A nanobody against an S1-like domain-containing protein

A binder at this site had to cover a few hydrophobic side chains while satisfying the amides and mixed charges around them. The target was an S1-like domain-containing protein from Coprobacillaceae, and the binder a 113-residue nanobody. All structures and binding outcomes here were computed, not measured.

Target sequence: MRIRRFHLNQIRYNKTEYSASLKASILRIGFSLPIRASLQDDKLICLDGHKRLSALEDILKENPDYKRGDYVYVEIMDNGDSRSNDSWRRRNLH

Starting nanobody: EVQLVESGGGVVQPGGSLRLSCVASRINVADYSMAWYRQTPGNQRDWLATILVSGSTDYADSVKGRFTVSRDNAKNTVYLQMNSLRPEDTALYYCRDFGRRYWGQGTLVTVSS

A model of the two together, with the target as the first chain:
């Protein structure tokens, strides 16, 4: 299990529309579950959680001192554009 | 500690232009989402613009089309190009990464005839 803390500004994500209820939930209790991301070329790429990160971004724009915005729990996945368990791909590259 | 130092403010007439600079230390600006804010006396800091790690940008409606945020990785600097300045743009301007509560001294922009 690879769950670690990161600041929002370390995570690459797409700005995505989200519901007002999601933003309100984050303001009230923060993120209830880790977002999912992969490490690609030393960069942390969001795989699941774009809406929650977009909501947090807007919360921090409106109130940059929001205390639950200091960091985000991230589950680091082996998935997306790069597959570390894909041994056929590594063999073909070497 | 991360330090962000704003500069490039000054006095300019309405319709004029200024470029603000935000020089970073102890982080690479290419690897972090960065934002610009401004503040007038007695008010909260207002968000103006964001440049994300991805390179995507977003702007407050009040400055969209007039202000442009950009990044120069070689100089470890984030810029705010301000065009078509108006008297209501008079404020103290700050840059910030999202993950810290640090506010520098800012750079003052005065737009008056």
């Amino acid at each position: 299990m690879r769950i670690r803390r990161f600041h929002l500004n370390q995570i690459r994500y797409n700005k995505t529309e989200y519901s007002a209820s999601l933003k309100a939930s984050i303001l009230r209790i923060g993120f209830s579950l880790p977002i999912r991301a992969s490490l690609q070329d030393d960069k942390l790429i969001c795989l699941d959680g774009h809406k929650r990160l977009s909501a947090l971004e807007d919360i921090l724009k409106e109130n940059p001192d929001y205390k639950r915005g200091d960091y985000v729990y991230v589950e680091i996945m082996d998935n997306g554009d790069s597959r570390s368990n894909d041994s056929w791909r590594r063999r073909n590259l070497h | 500690e991360v330090q962000l130092v704003e500069s490039g403010g000054g006095v300019v007439q309405p319709g004029g232009s200024l470029r603000l600079s935000c020089v970073a230390s102890r982080i690479n600006v290419a690897d972090y989402s960065m934002a610009w804010y401004r503040q007038t006396p007695g008010n909260q800091r207002d968000w103006l613009a964001t440049i994300l790690v991805s390179g995507s940008t977003d702007y407050a409606d009040s400055v969209k089309g007039r202000f442009t945020v950009s990044r120069d990785n070689a100089k470890n600097t984030v810029y705010l190009q301000m065009n078509s300045l108006r008297p209501e743009d008079t404020a103290l301007y700050y840059c910030r990464d999202f993950g810290r509560r640090y506010w520098g001294q800012g750079t003052l922009v005065t737009v008056s005839s």

Numbering is sequential along each chain, not by an antibody scheme. Initially, the nanobody's Phe98 in CDR3 lay against target Leu8, Glu57, Leu60 and Lys61, while its Ser33 and Asp97 hydrogen-bonded to target Asn9. Each candidate was made from the current lead, at first this design.

1. As far as binding the target went, alanine 30 to glycine with valine 53 to proline was predicted to be detrimental. Val53 in CDR2 had rested against target Arg12, which Ala30 in CDR1 only grazed. The candidate could not be placed reliably and was dropped. Glycine loosens a backbone and proline constrains it, so either might have disturbed its loop.

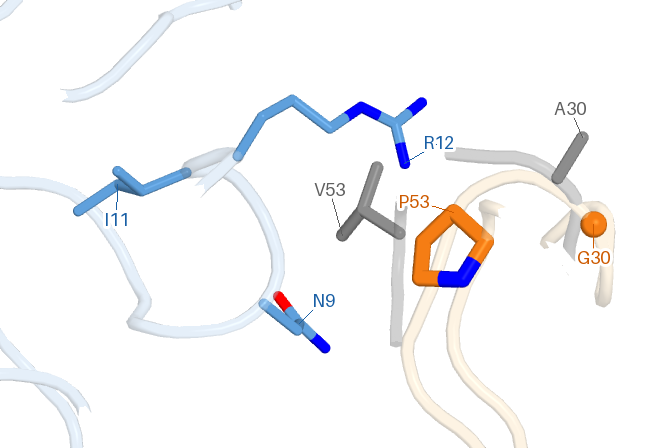
Valine 53 to proline and alanine 30 to glycine near target Asn9, Ile11 and Arg12, with old side chains gray, new ones orange and target residues blue. Here and below, any dashes link polar atoms that lie close in one sampled model; the text goes by what most predictions agree on, which may be fewer bonds.

2. In silico, threonine 50 to isoleucine with phenylalanine 98 to arginine lowered affinity. Thr50 in CDR2 had hardly reached target Lys61, whereas the Phe98 ring had lain among that lysine, Glu57 and the target's leucines. No convincing complex emerged, perhaps because a charged group is costly to bury against leucine. The starting design remained the lead.

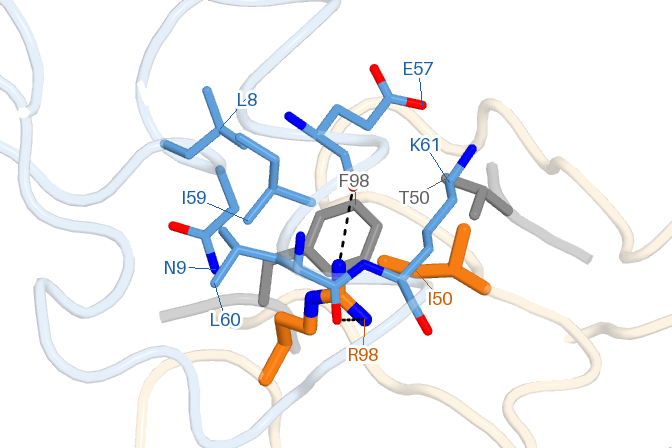
Phenylalanine 98 to arginine and threonine 50 to isoleucine, with target Leu8, Glu57, Leu60 and Lys61.

3. Within the binder, changing serine 33 to methionine and glycine 99 to arginine decreased predicted affinity. Ser33 in CDR1 had paired backbone to backbone with target Asn9, and Gly99 in CDR3 had skimmed target His7 and Asp70. Longer side chains may have prevented that close approach, although the binding mode was too uncertain to tell. Neither was kept.

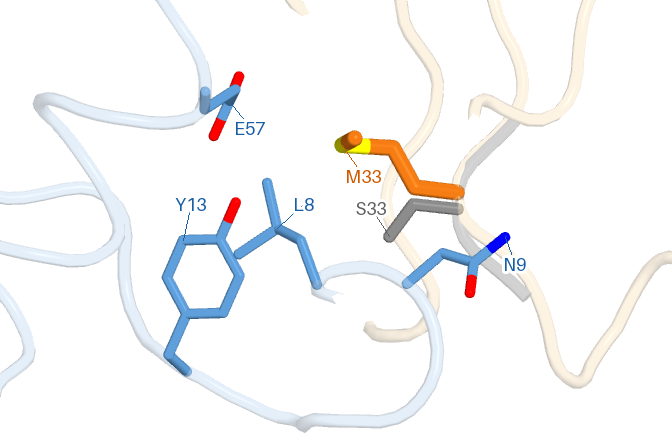
Serine 33 to methionine beside target Leu8, Asn9, Tyr13 and Glu57.

4. For binding, aspartate 31 to glutamate with aspartate 58 to glutamate was predicted to be beneficial. Asp58 in CDR2 had formed a salt bridge with target Lys61; Glu58, a methylene longer, kept it and also reached target Lys15, though it stayed near the like charge of target Glu57. Framework Trp103 gained a hydrogen bond to target Asp65. Position 31 in CDR1 still only brushed target Asn9 and Gln10, but the substitutions were not tested apart. This candidate became the current lead.

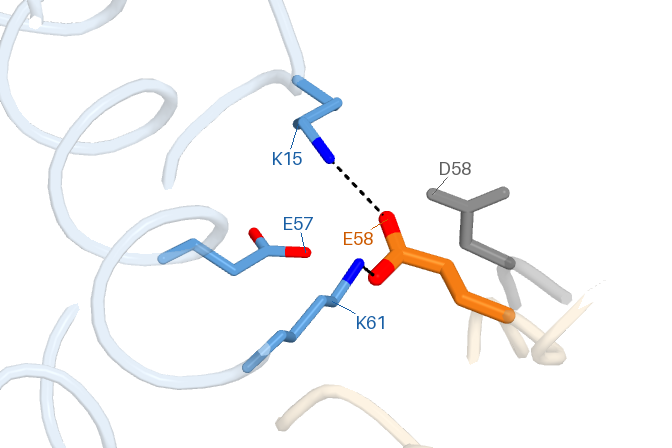
Aspartate 58 to glutamate with target Lys15, Glu57 and Lys61.

5. In silico, tyrosine 32 to histidine with arginine 101 to threonine raised affinity greatly. In CDR1, Tyr32 had lain against target Asn9 and Gln10, and the smaller histidine retained only Asn9. In CDR3, Thr101 still touched target Asp70, but the salt bridge to that aspartate passed from Arg101 to the neighbouring Arg100. Binder Arg96 settled against target Pro64, while Trp103 lost its bond to target Asp65. CDR3 may have seated better with Arg100 supplying the charge, though the histidine could also have contributed. Both substitutions were carried forward.

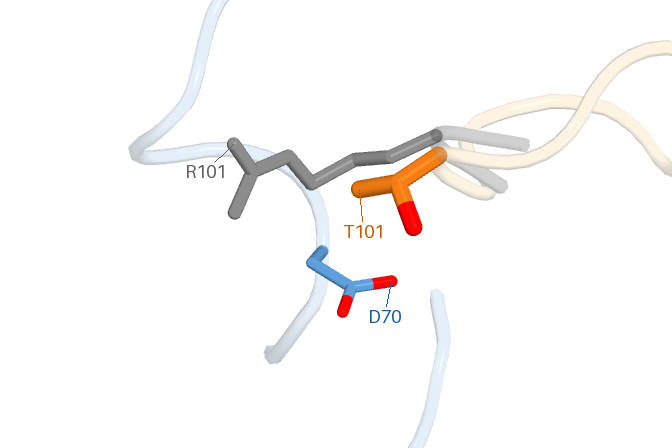
Arginine 101 to threonine beside target Asp70.

6. Changing serine 33 to glutamine and arginine 100 to asparagine sharply decreased the binder's predicted affinity. Besides bridging to target Asp70, Arg100 had leaned on target His7 and hydrogen-bonded to it. Asparagine has neither its reach nor its charge, and glutamine may have crowded the backbone pairing of position 33 with target Asn9. The candidate found no dependable orientation and was discarded.

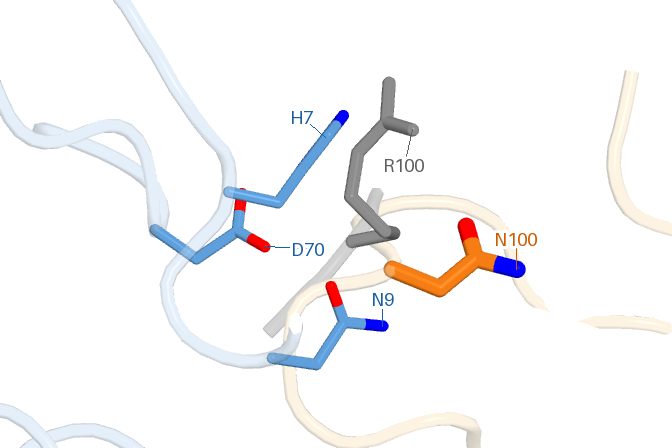
Arginine 100 to asparagine near target His7, Asn9 and Asp70.

7. As far as binding went, valine 53 to leucine with glycine 99 to alanine was predicted to be strongly detrimental. Val53 had contacted target Arg12, and Gly99 had just grazed target Leu60, Gly69 and Asp70. Each substitution added only one carbon, yet no credible complex resulted. Those contacts did not explain so large a loss; possibly CDR3 needed a backbone conformation that favors glycine. The lead stood.

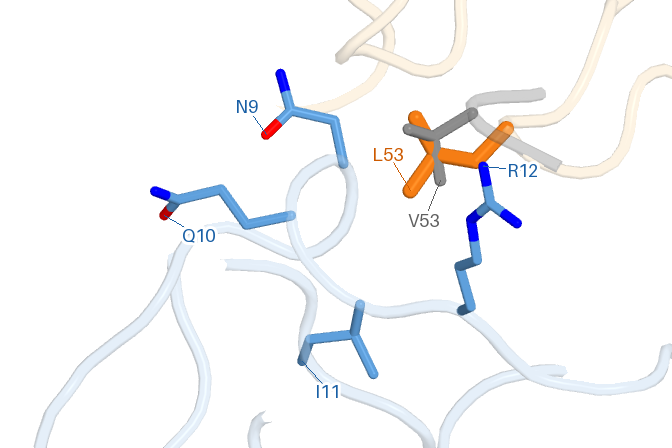
Valine 53 to leucine beside target Asn9, Gln10, Ile11 and Arg12.

8. In silico, histidine 32 to serine with arginine 100 to asparagine lowered affinity markedly. The substitutions removed both the ring lying on target Asn9 and the arginine engaging target His7 and Asp70. The shorter side chains probably could not replace them, but the candidate had no reliable geometry to inspect and was set aside.

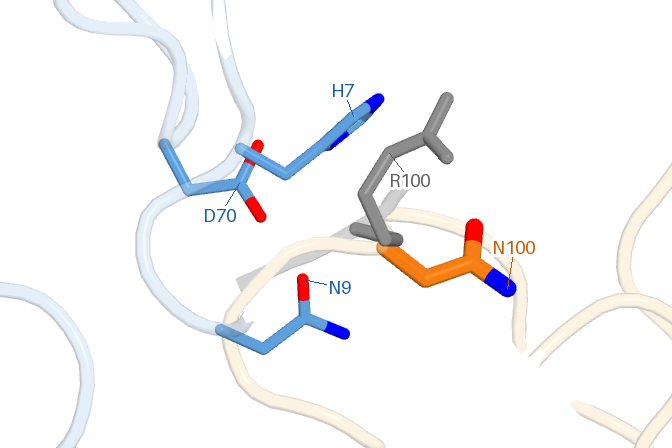
Arginine 100 to asparagine, with target His7, Asn9 and Asp70.

9. Within the binder, changing valine 53 to isoleucine and glycine 99 to isoleucine greatly decreased predicted affinity. Isoleucine preserved the branching of the valine that had met target Arg12, but was a drastic replacement for a glycine skirting target Leu60 and Asp70. Crowding at position 99 was plausible, though unproven with paired substitutions and an unresolved binding mode. The current lead was retained.

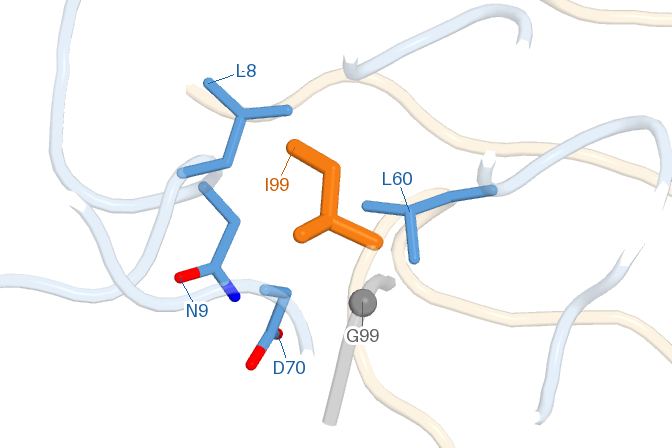
Glycine 99 to isoleucine among target Leu8, Asn9, Leu60 and Asp70.

10. For binding, threonine 50 to valine alone was predicted to be beneficial. Both residues made only glancing contact with target Lys61, so the contacts did not account for the gain. Valine has nearly the shape of threonine, with a methyl replacing the hydroxyl, and may have better suited the lysine's aliphatic stem or the nanobody's own packing. This became the current lead.

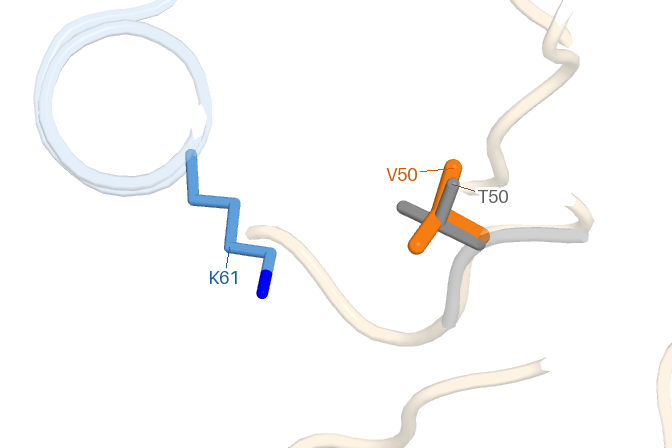
Threonine 50 to valine beside target Lys61.

11. In silico, phenylalanine 98 to tyrosine with arginine 100 to threonine lowered affinity substantially. Tyrosine added a hydroxyl to a ring that had sat against target Leu8 and Leu60, where it may have lacked a partner. Threonine could not reproduce the salt bridge to target Asp70. No trustworthy placement was found, and neither substitution was kept.

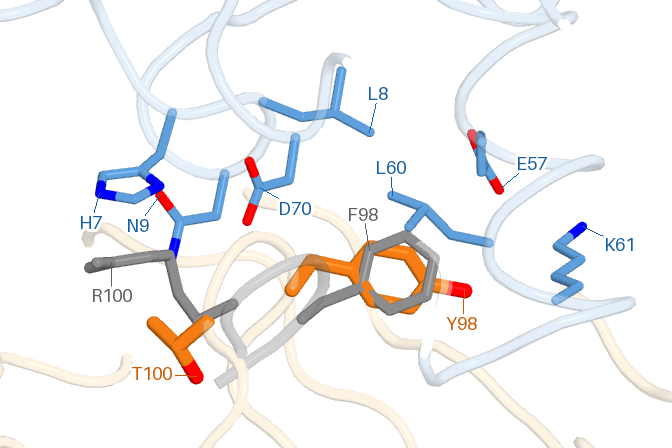
Phenylalanine 98 to tyrosine and arginine 100 to threonine, with target His7, Leu8, Leu60 and Asp70.

12. Changing glycine 99 to proline and arginine 100 to alanine greatly decreased the binder's modelled affinity. The nanobody sat differently on the target: Pro99 made a backbone contact with target Phe31 and lay against Leu56 and Gly69, while Ala100 merely brushed target Phe31 and Tyr73. These contacts apparently did not compensate for the arginine's hold on target His7 and Asp70. The lead was unchanged.

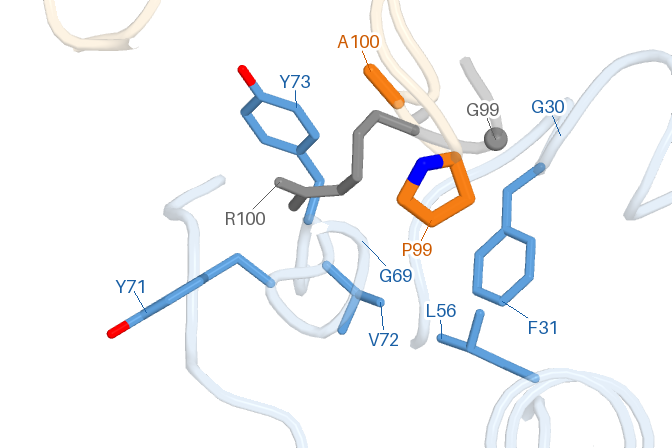
Glycine 99 to proline and arginine 100 to alanine near target Phe31, Leu56, Gly69 and Tyr73, with the old binder laid onto the new pose.

13. As far as binding went, histidine 32 to tyrosine with arginine 100 to tyrosine was predicted to be highly detrimental. The first restored the original residue beside target Asn9. The second offered a ring that might have packed against target His7, but no charge for Asp70. The candidate's position on the target remained uncertain, and it was dropped.

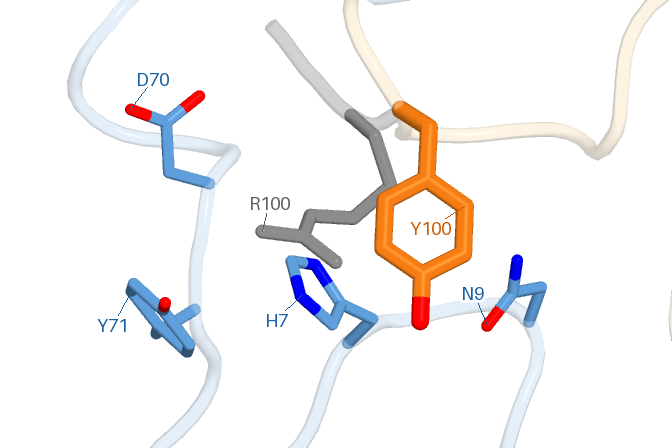
Arginine 100 to tyrosine near target His7, Asn9, Asp70 and Tyr71.

14. In silico, phenylalanine 98 to tryptophan with arginine 100 to lysine lowered affinity steeply. Trp98 kept the backbone hydrogen bond to target Asn9 and the packing against Glu57, Leu60 and Lys61, but lost Leu8. Lys100 still touched target His7, without the hydrogen bond or the bridge to Asp70. Binder His32 gained a hydrogen bond to target Asn9, while Arg96 stopped packing against target Pro64. Aromaticity and charge seemed insufficient without the original shapes, and the lead stood.

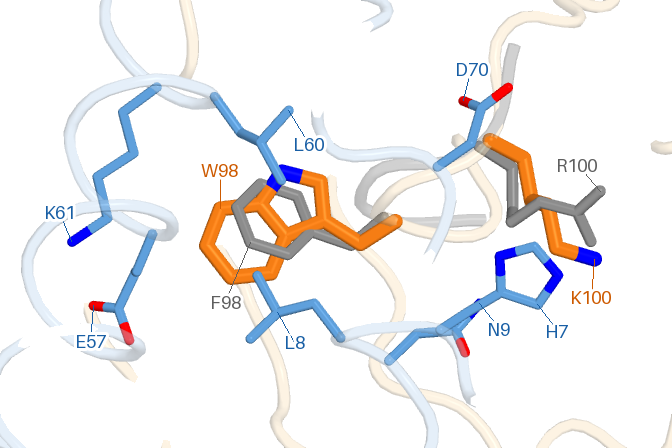
Phenylalanine 98 to tryptophan and arginine 100 to lysine, with target His7, Leu8, Leu60 and Asp70.

15. Within the binder, changing serine 33 to glutamine and phenylalanine 98 to isoleucine severely decreased predicted affinity. Both original residues had made backbone hydrogen bonds with target Asn9. Glutamine may have been too bulky there, and isoleucine lacked the flat ring that had covered the target's leucines. The candidate gave no well-defined complex and was not kept.

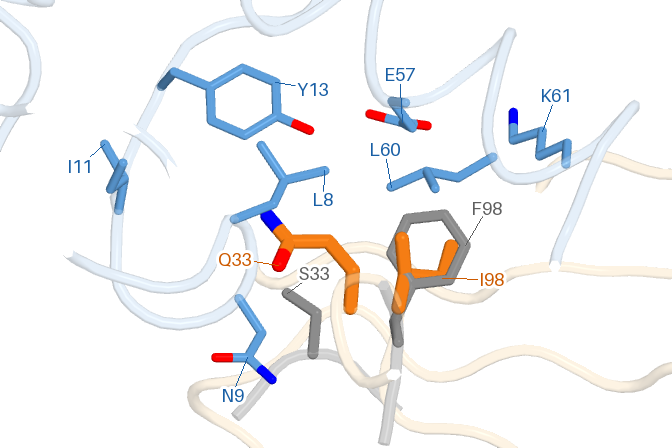
Phenylalanine 98 to isoleucine and serine 33 to glutamine, with target Leu8, Asn9, Leu60 and Lys61.

16. For binding, aspartate 97 to serine with arginine 100 to leucine was predicted to be strongly detrimental. In CDR3, Asp97 had hydrogen-bonded to target Asn9, and Arg100 had engaged target His7 and Asp70. Serine may have been too short, and leucine's side chain could make no polar bonds. No binding mode could be assigned with confidence, and the current lead remained.

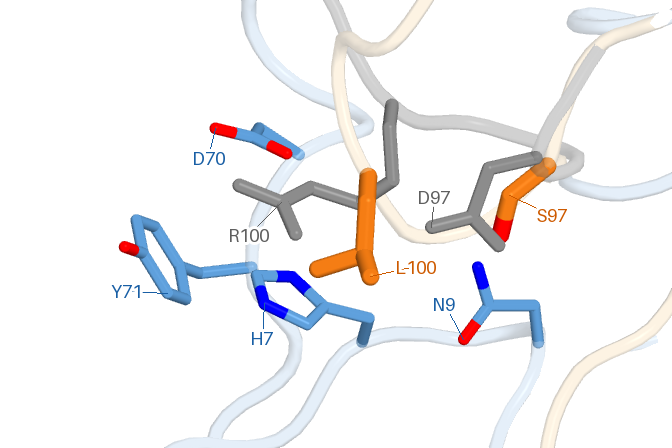
Arginine 100 to leucine and aspartate 97 to serine near target His7, Asn9 and Asp70, with the variant laid onto the earlier design's pose.

The best design was candidate 10, carrying Glu31, His32, Val50, Glu58 and Thr101. Its interface was modelled with confidence, and its predicted binding was far better than that of the starting nanobody.

Final nanobody: EVQLVESGGGVVQPGGSLRLSCVASRINVAEHSMAWYRQTPGNQRDWLAVILVSGSTEYADSVKGRFTVSRDNAKNTVYLQMNSLRPEDTALYYCRDFGRTYWGQGTLVTVSS

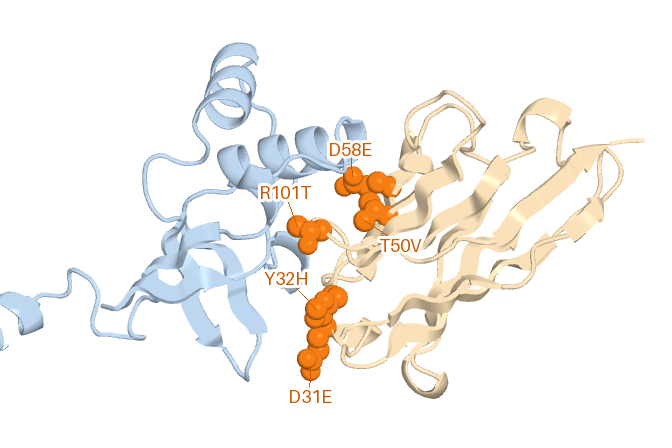
The final complex, with the target pale blue, the binder pale orange and side chains that differ from the start as orange spheres.

The predictions favored a binder with phenylalanine at 98 against target Leu8 and Leu60, and arginine at 100 spanning target His7 and Asp70. Around target Asn9 they favored a small serine at 33, aspartate at 97 and histidine at 32, the last arriving together with a neutral threonine at 101. In CDR2, they favored a glutamate at 58 long enough to reach target Lys15 and Lys61, with compact valines at 50 and 53. Binder Tyr37, Arg96 and Trp103 against target Pro64, and Trp47 against target Lys61, completed the interface but were never varied.

The changes to avoid, on these predictions, were enlarging binder Ser33 or Gly99 and replacing Val53, Asp97, Phe98 or Arg100, since even similar residues fared poorly where tried. Those warnings all came from paired substitutions, so they did not establish each position's share of the loss; only the benefit of valine at 50 was isolated.